# Shaping a minibinder against a bacterial YhcG N-terminal domain-containing protein

The starting design is a helical minibinder of 76 residues, modelled against a mostly helical stretch of a bacterial YhcG N-terminal domain-containing protein. Every structure and outcome described here comes from computation, and none has been measured.

Target sequence: MEIAHISQEYIQAVKDIKSAILKSRYAAAKQANKELLKLYYSVGGYVSAHSRDGYWGSNAIESIAKGLQQELPGLRGFSARNIKNMRMFYEQWSP

Starting design: MTLKEKFEQKVKEAKENVYVATKEQIEIYKRRRNILLIMLADSDPDEPFRPQAKRLVALLEEVIELKEEAYRRNNQ

The binder's first helix lays Leu3 and Phe7 against target Tyr41. Its second helix covers target Phe89, Gln92 and Trp93, and Asp42 forms a salt bridge with target Arg81. An acidic loop then passes target Arg76, and the third helix begins beside target Leu37 and Tyr40.

Each mutant is made from, and compared with, the parent sequence, meaning the best design so far. Residues belong to the binder unless marked as the target's.

## 1. Arg31Met and Gln52Phe

Arg31 rests on target Gln92, and Gln52 on target Leu37. What happens when both become hydrophobic?

Result: The mutant ranks far worse and has no reliable placement on the target. A rigid ring may fit poorly at 52, or position 31 may prefer a polar group, but the two effects cannot be separated.

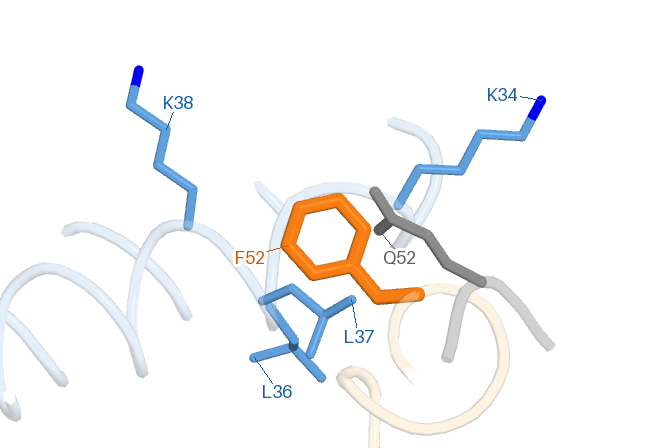
Gln52Phe overlaid on the parent's pose near target Lys34 and Leu37, with the old side chain gray, the new one orange and target residues blue. Here and below, any dashes link polar atoms that lie close in one sampled model; a bond that most other predictions lack is treated as absent in the text.

## 2. Arg32Ile and Leu36Phe

Arg32 packs against target Gln92 and Trp93 and hydrogen-bonds to both, while Leu36 touches target Phe89 and Trp93. How do isoleucine and phenylalanine fare here?

Result: The pair is predicted to impair binding severely, leaving the docking uncertain. Isoleucine cannot make arginine's side-chain hydrogen bonds, and phenylalanine could crowd the target's rings.

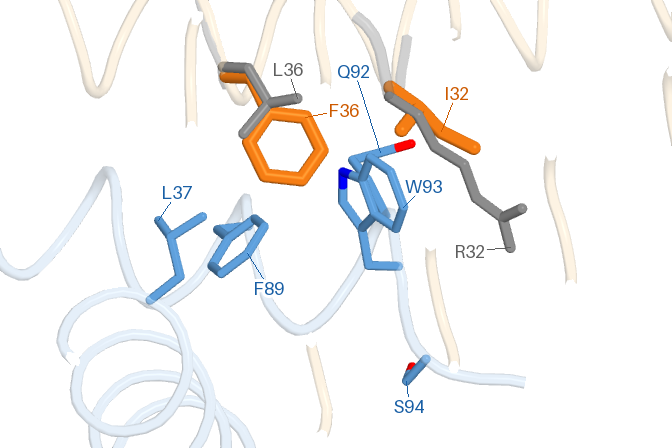
Arg32Ile and Leu36Phe overlaid on the parent's pose beside target Phe89, Gln92 and Trp93.

## 3. Leu3Arg and Arg32Leu

Leu3 lies against target Lys38 and Tyr41, and Arg32 bonds to the backbone of target Gln92. What if they trade side chains?

Result: This mutant is far inferior by the score, with no dependable binding mode. A positive charge near target Lys38 and the loss of polar bonding at 32 are both plausible causes.

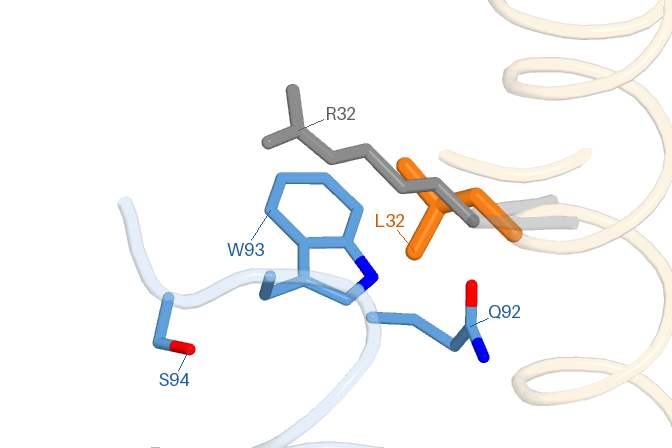
Arg32Leu overlaid on the parent's pose beside target Gln92 and Trp93.

## 4. Leu3Ile and Arg32Ile

Leu3, on target Tyr41, becomes its isomer, while Arg32, on target Gln92 and Trp93, becomes hydrophobic. How does this combination compare?

Result: It is predicted to bind far worse, and its position on the target is unresolved. Suspicion falls on the recurring loss of Arg32, although isoleucine's different branching at 3 could also matter.

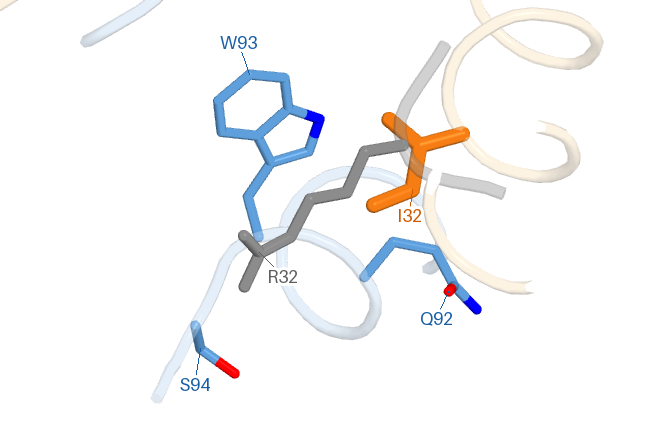
Arg32Ile overlaid on the parent's pose near target Gln92, Trp93 and Ser94.

## 5. Arg32Gln

What does a lone edit to glutamine, which is polar but neutral, do to Arg32's hold on target Gln92 and Trp93?

Result: Again the mutant ranks far worse and lacks a trustworthy pose. Replacing Arg32 is thus damaging by itself. Arginine's reach and positive charge probably suit the backbone carbonyls exposed at the end of the target's helix.

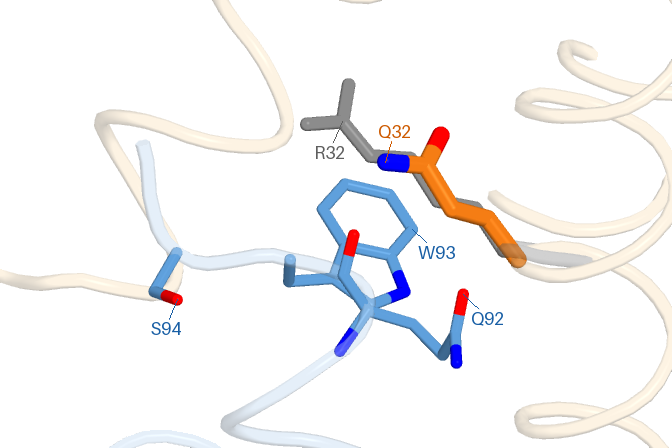
Arg32Gln overlaid on the parent's pose next to target Gln92 and Trp93.

## 6. Asp44Gly and Glu47Asp

In the loop, Asp44 forms a salt bridge with target Arg76, and Glu47 only grazes target Tyr40, Arg76 and Gly77. What follows from shortening both?

Result: The edits are predicted to improve binding, and this mutant becomes the parent sequence. Asp47 hydrogen-bonds to target Tyr40, Gly44 has no lasting contact, and Asp46 also loses its bridge to target Arg76. Elsewhere, Val11 reaches target Trp93, Met39 reaches target Met86, and Gln52 bonds to the backbone of target Asn33. The shorter acid may be better placed for the tyrosine hydroxyl, though glycine could also help the loop settle.

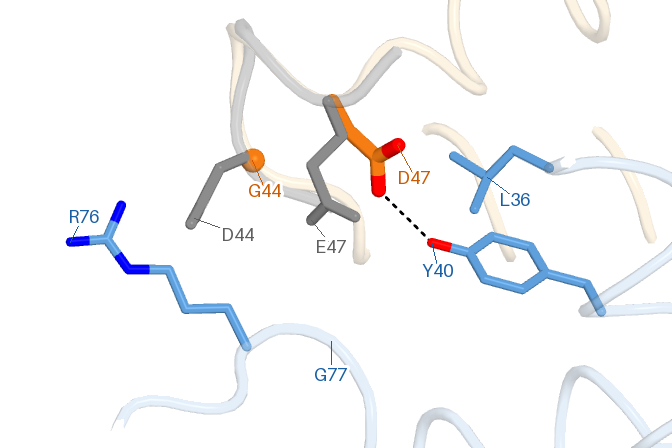
Glu47Asp and Asp44Gly with target Tyr40, Arg76 and Gly77.

## 7. Lys4Phe

Lys4, on the first helix, scarcely reaches target Leu37. How does an aromatic ring compare?

Result: The mutant is superior by the score and is carried forward. Phe4 packs against target Leu37, probably covering that nonpolar side chain better than a flexible, charged lysine can.

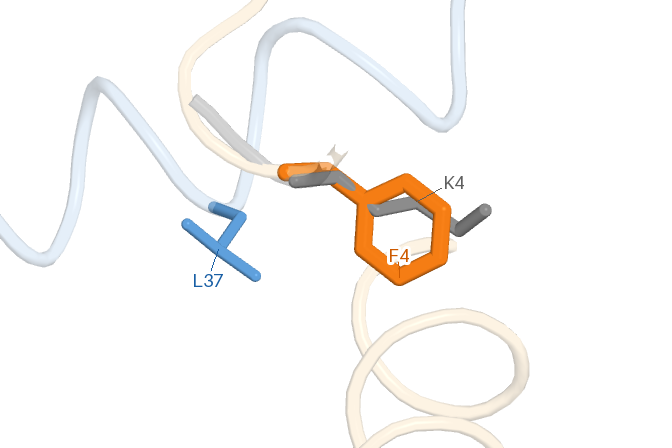
Lys4Phe beside target Leu37.

## 8. Leu3Lys

In the parent sequence, Leu3 contacts target Leu37, Lys38 and Tyr41. What does lysine do in its place?

Result: Predicted binding is far worse. Lys3 keeps only target Tyr41. Although the Pro48 backbone gains a hydrogen bond to target Asn33, Pro48 leaves target Leu36 and Asp47 loses its bond to target Tyr40. A positive charge probably suits this largely nonpolar spot beside a target lysine poorly.

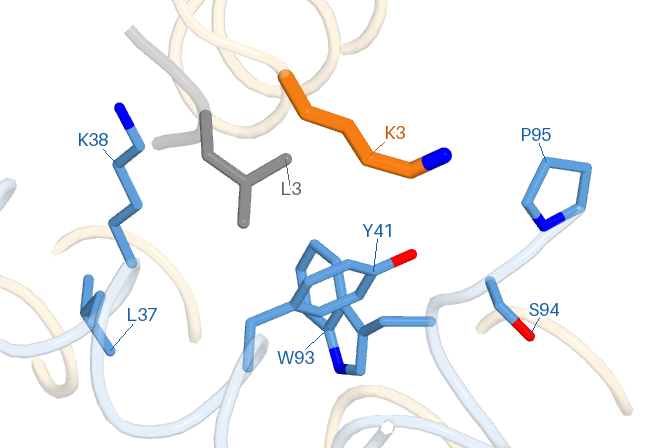
Leu3Lys with target Leu37, Lys38, Tyr41 and Trp93.

## 9. Leu3Phe

How does a larger hydrophobic side chain compare with Leu3 against target Leu37, Lys38 and Tyr41?

Result: It ranks worse. Phe3 touches the same residues, but Phe7 loses target Leu37 and the bond from Asp47 to target Tyr40 disappears. The extra bulk seems to nudge the binder, so size may matter here as well as hydrophobicity.

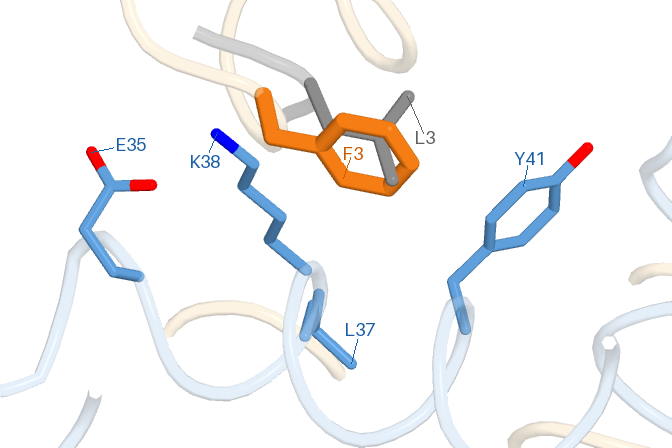
Leu3Phe among target Leu37, Lys38 and Tyr41.

## 10. Gly44Asp and Gln52Met

Gly44 has no regular partner, while Gln52 touches target Leu37 and bonds to the backbone of target Asn33. What comes of restoring the acid at 44 and putting methionine at 52?

Result: This mutant is predicted to bind better and takes over as the parent sequence. Asp44 and Asp46 both regain salt bridges to target Arg76. Met52 gives up the hydrogen bond but packs along target Asn33, Lys34 and Leu37, while Met39 loses contact with target Tyr40. Charge pairing and flexible nonpolar packing may each contribute. The result also hints that Asp47, more than glycine, lies behind the gain in mutant 6.

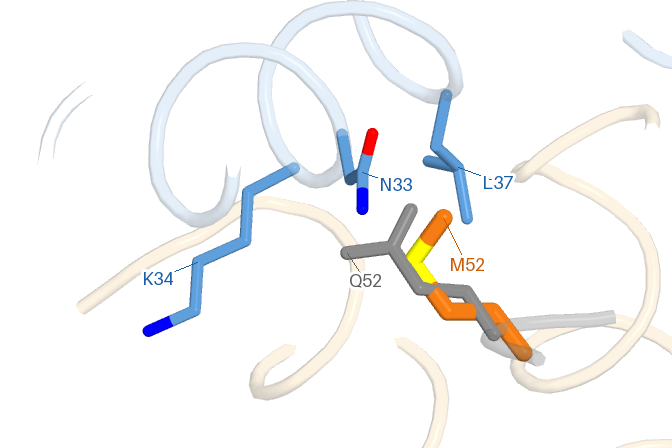
Gln52Met against target Asn33, Lys34 and Leu37.

## 11. Lys10Glu and Arg31Lys

Lys10 hydrogen-bonds to the backbone of target Trp93 and Pro95, and Arg31 leans on target Gln92. What happens when one charge is reversed and the other kept?

Result: The ranking is about the same, so the parent sequence stays. Glu10 loses steady contact, Lys31 still packs on target Gln92, and Arg32 gains a bond to the backbone of target Trp93. Lys10's bonds appear dispensable, perhaps because Arg32 compensates.

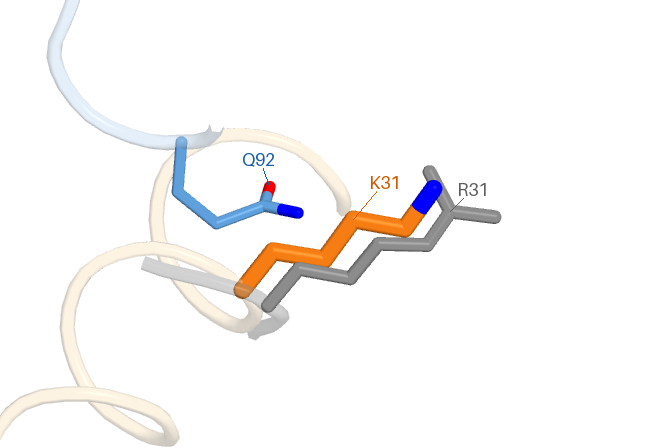
Arg31Lys beside target Gln92.

## 12. Asn34Asp

Asn34, on the second helix, makes no consistent contact with the target. What is the effect of a negative charge here?

Result: Predicted binding is essentially unchanged, and the edit is not kept. Asp34 also stays clear of the target, which likely explains the indifference.

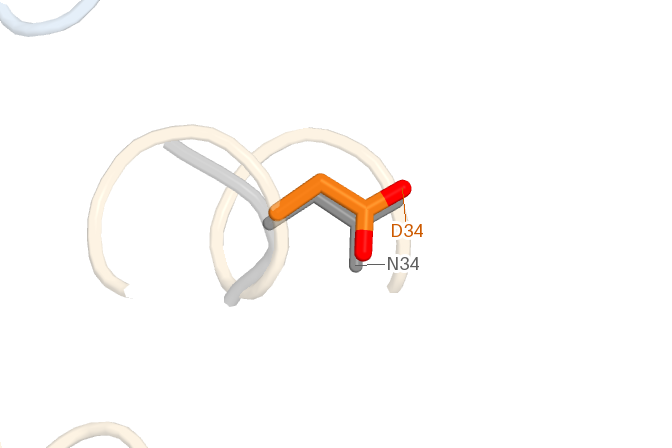
Asn34Asp, with no target residue near enough to be drawn.

## 13. Ile38Glu and Glu61Lys

Ile38 just brushes target Asn85, and Glu61 has no stable contact with the target. How does changing the charge at both play out?

Result: The mutant is far inferior by the score, and no convincing complex emerges. The old contacts do not explain so large a loss. A disturbance within the binder itself is one possibility.

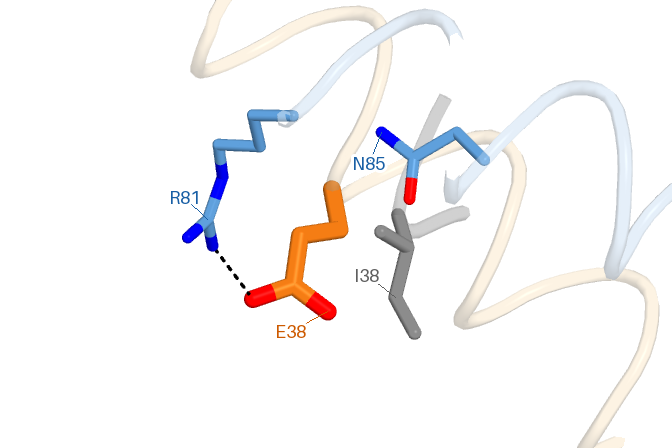
Ile38Glu near target Arg81 and Asn85.

## 14. Ile35Leu and Phe49Thr

Ile35 sits among target Asn85, Met88, Phe89 and Gln92, and Phe49 covers target Leu37 and Tyr40. What do an isomer at 35 and a small polar residue at 49 do?

Result: They are predicted to impair binding greatly, and the binder's placement becomes doubtful. Threonine probably cannot fill the ring's space, though altered branching at 35 may share the blame.

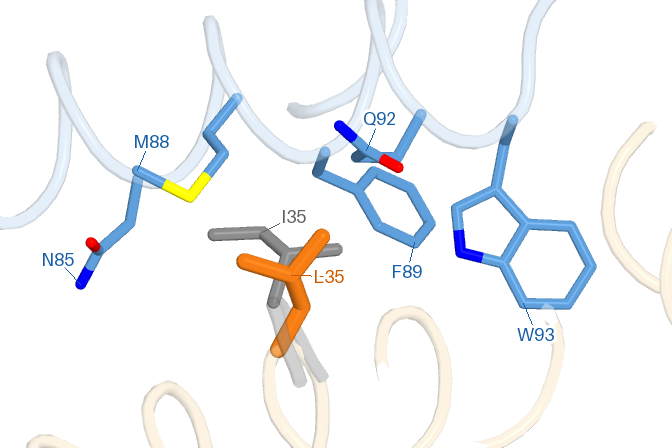
Ile35Leu with target Asn85, Met88, Phe89 and Gln92.

## 15. Phe49Asn

What happens when the only edit replaces Phe49, the ring on target Leu37 and Tyr40, with an amide?

Result: The mutant ranks far worse. Asn49 merely skims target Asn33 and Leu36, and both Phe7 and Met52 lose target Leu37. In keeping with the threonine mutant, a large nonpolar group at 49 appears to support the packing around it.

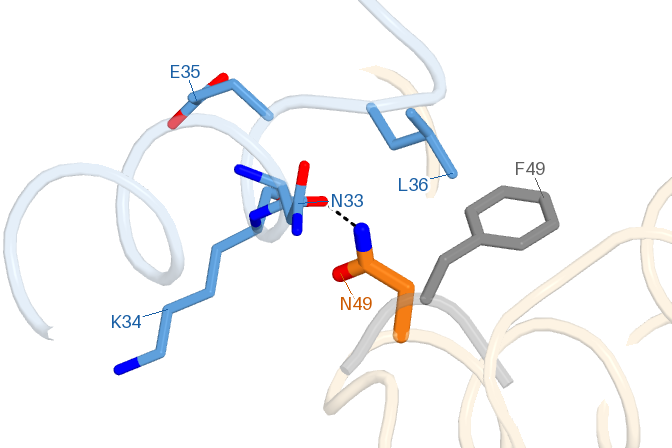
Phe49Asn near target Asn33 and Leu36, with the parent binder overlaid on the mutant's pose.

## 16. Asp44Glu and Leu60Arg

Asp44 pairs with target Arg76, and Leu60 packs against target Trp93. How do a longer acid and an arginine compare?

Result: This pair is predicted to bind far worse, with no credible docked arrangement. Since position 44 can accommodate even glycine, a charge forced into the nonpolar packing at 60 is the likelier cause, though neither edit is tested alone.

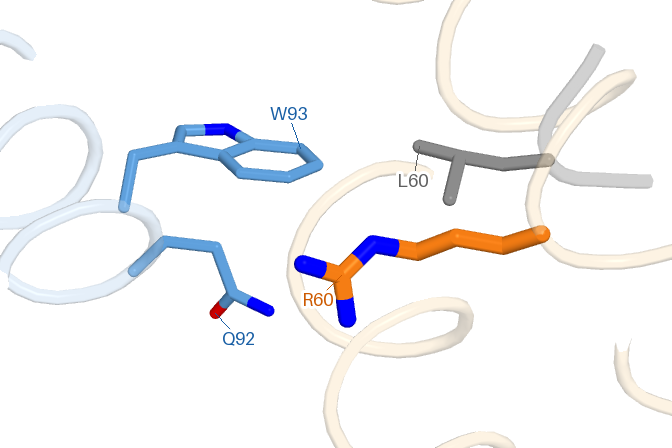
Leu60Arg beside target Gln92 and Trp93.

## 17. Phe7Leu

Phe7 spans target Leu37, Tyr41, Phe89 and Trp93. What does a smaller hydrophobic side chain do here?

Result: The mutant ranks about level with the parent sequence, which is retained. Leu7 touches only target Phe89 and Trp93. Covering those rings may be enough while other residues pack against target Leu37 and Tyr41.

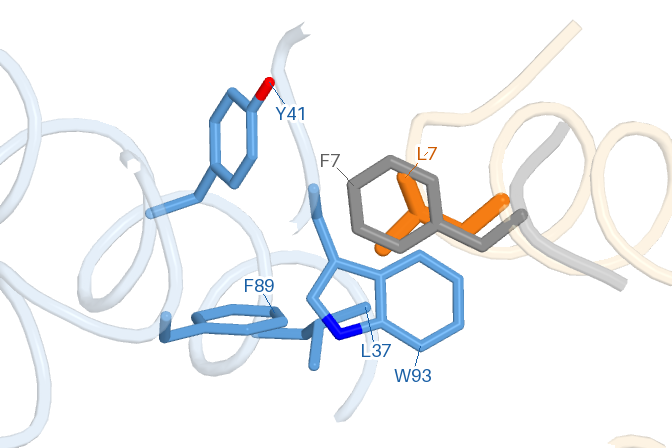
Phe7Leu with target Leu37, Tyr41, Phe89 and Trp93.

## 18. Leu3Lys and Val11Met

Leu3 packs on target Leu37, Lys38 and Tyr41, and Val11 on target Trp93. How does lysine at 3 fare alongside methionine at 11?

Result: The mutant is inferior by the score. Lys3 touches target Tyr41 and Trp93 and bonds to the latter's backbone, while Met11 loses steady contact. Thr2 meets target Lys38, and Phe4 takes over target Tyr41 and Phe89 from Phe7, which also loses target Leu37. The first helix seems to shift, perhaps to accommodate lysine, and the new contacts apparently fail to repay the lost ones.

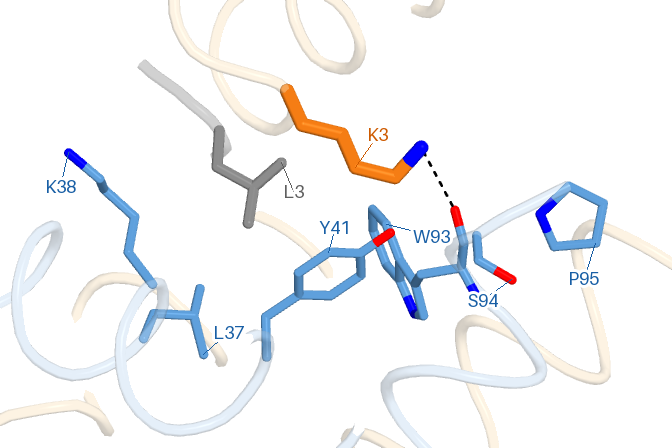
Leu3Lys near target Lys38, Tyr41 and Trp93.

## 19. Met39Phe and Asp42Asn

Met39 packs against target Phe89, while Asp42 forms a salt bridge with target Arg81 and a hydrogen bond with target Asn85. What follows from enlarging one and neutralizing the other?

Result: Predicted binding is far worse, and the model cannot place the binder with confidence. Asparagine cannot form the salt bridge, and phenylalanine may crowd the interface. Either could be responsible.

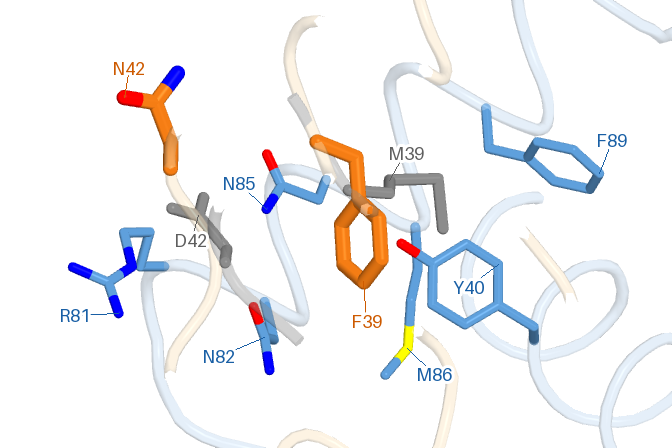
Met39Phe and Asp42Asn with target Arg81, Asn85 and Phe89.

## The best design

Mutant 10 is the best overall. It carries Lys4Phe, Glu47Asp and Gln52Met, with position 44 back to aspartate. It ranks far better than the starting design, and its interface is predicted with confidence.

Final design: MTLFEKFEQKVKEAKENVYVATKEQIEIYKRRRNILLIMLADSDPDDPFRPMAKRLVALLEEVIELKEEAYRRNNQ

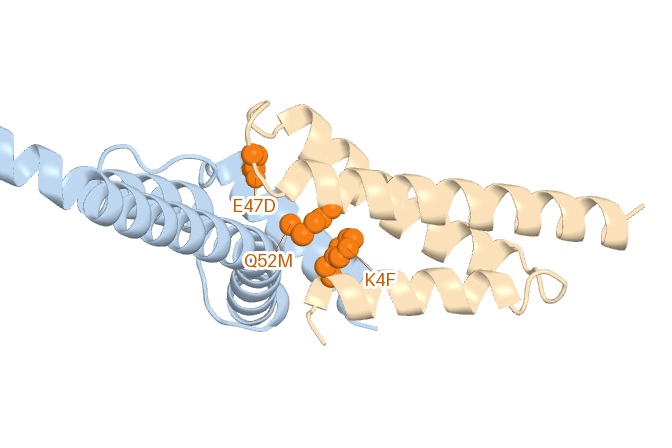
The whole final complex, with the target pale blue, the binder pale orange and side chains that differ from the start as orange spheres.

## What does this target want from a binder?

The predictions favor hydrophobic cover around target Leu37, Tyr40 and Tyr41: leucine at binder position 3, phenylalanine at 4 and 49 and, less certainly, methionine at 52. Target Phe89 and Trp93 are covered by Ile35, Leu36, Met39, Leu60 and either phenylalanine or leucine at 7. The first four of these are changed only in paired edits, so their individual importance is uncertain.

Among polar contacts, the clearest predicted preference is for Arg32 at the target's backbone near Gln92. The best model also places aspartates at 42 for target Arg81, at 44 and 46 for target Arg76, and at 47 for target Tyr40. Positions 10 and 34 appear more forgiving, and 31 accepts lysine.

The predictions argue against replacing Arg32, putting lysine or a bulky ring at 3, and using small polar residues at 49. More tentatively, they discourage adding charge at 38 or 60 and removing it at 42.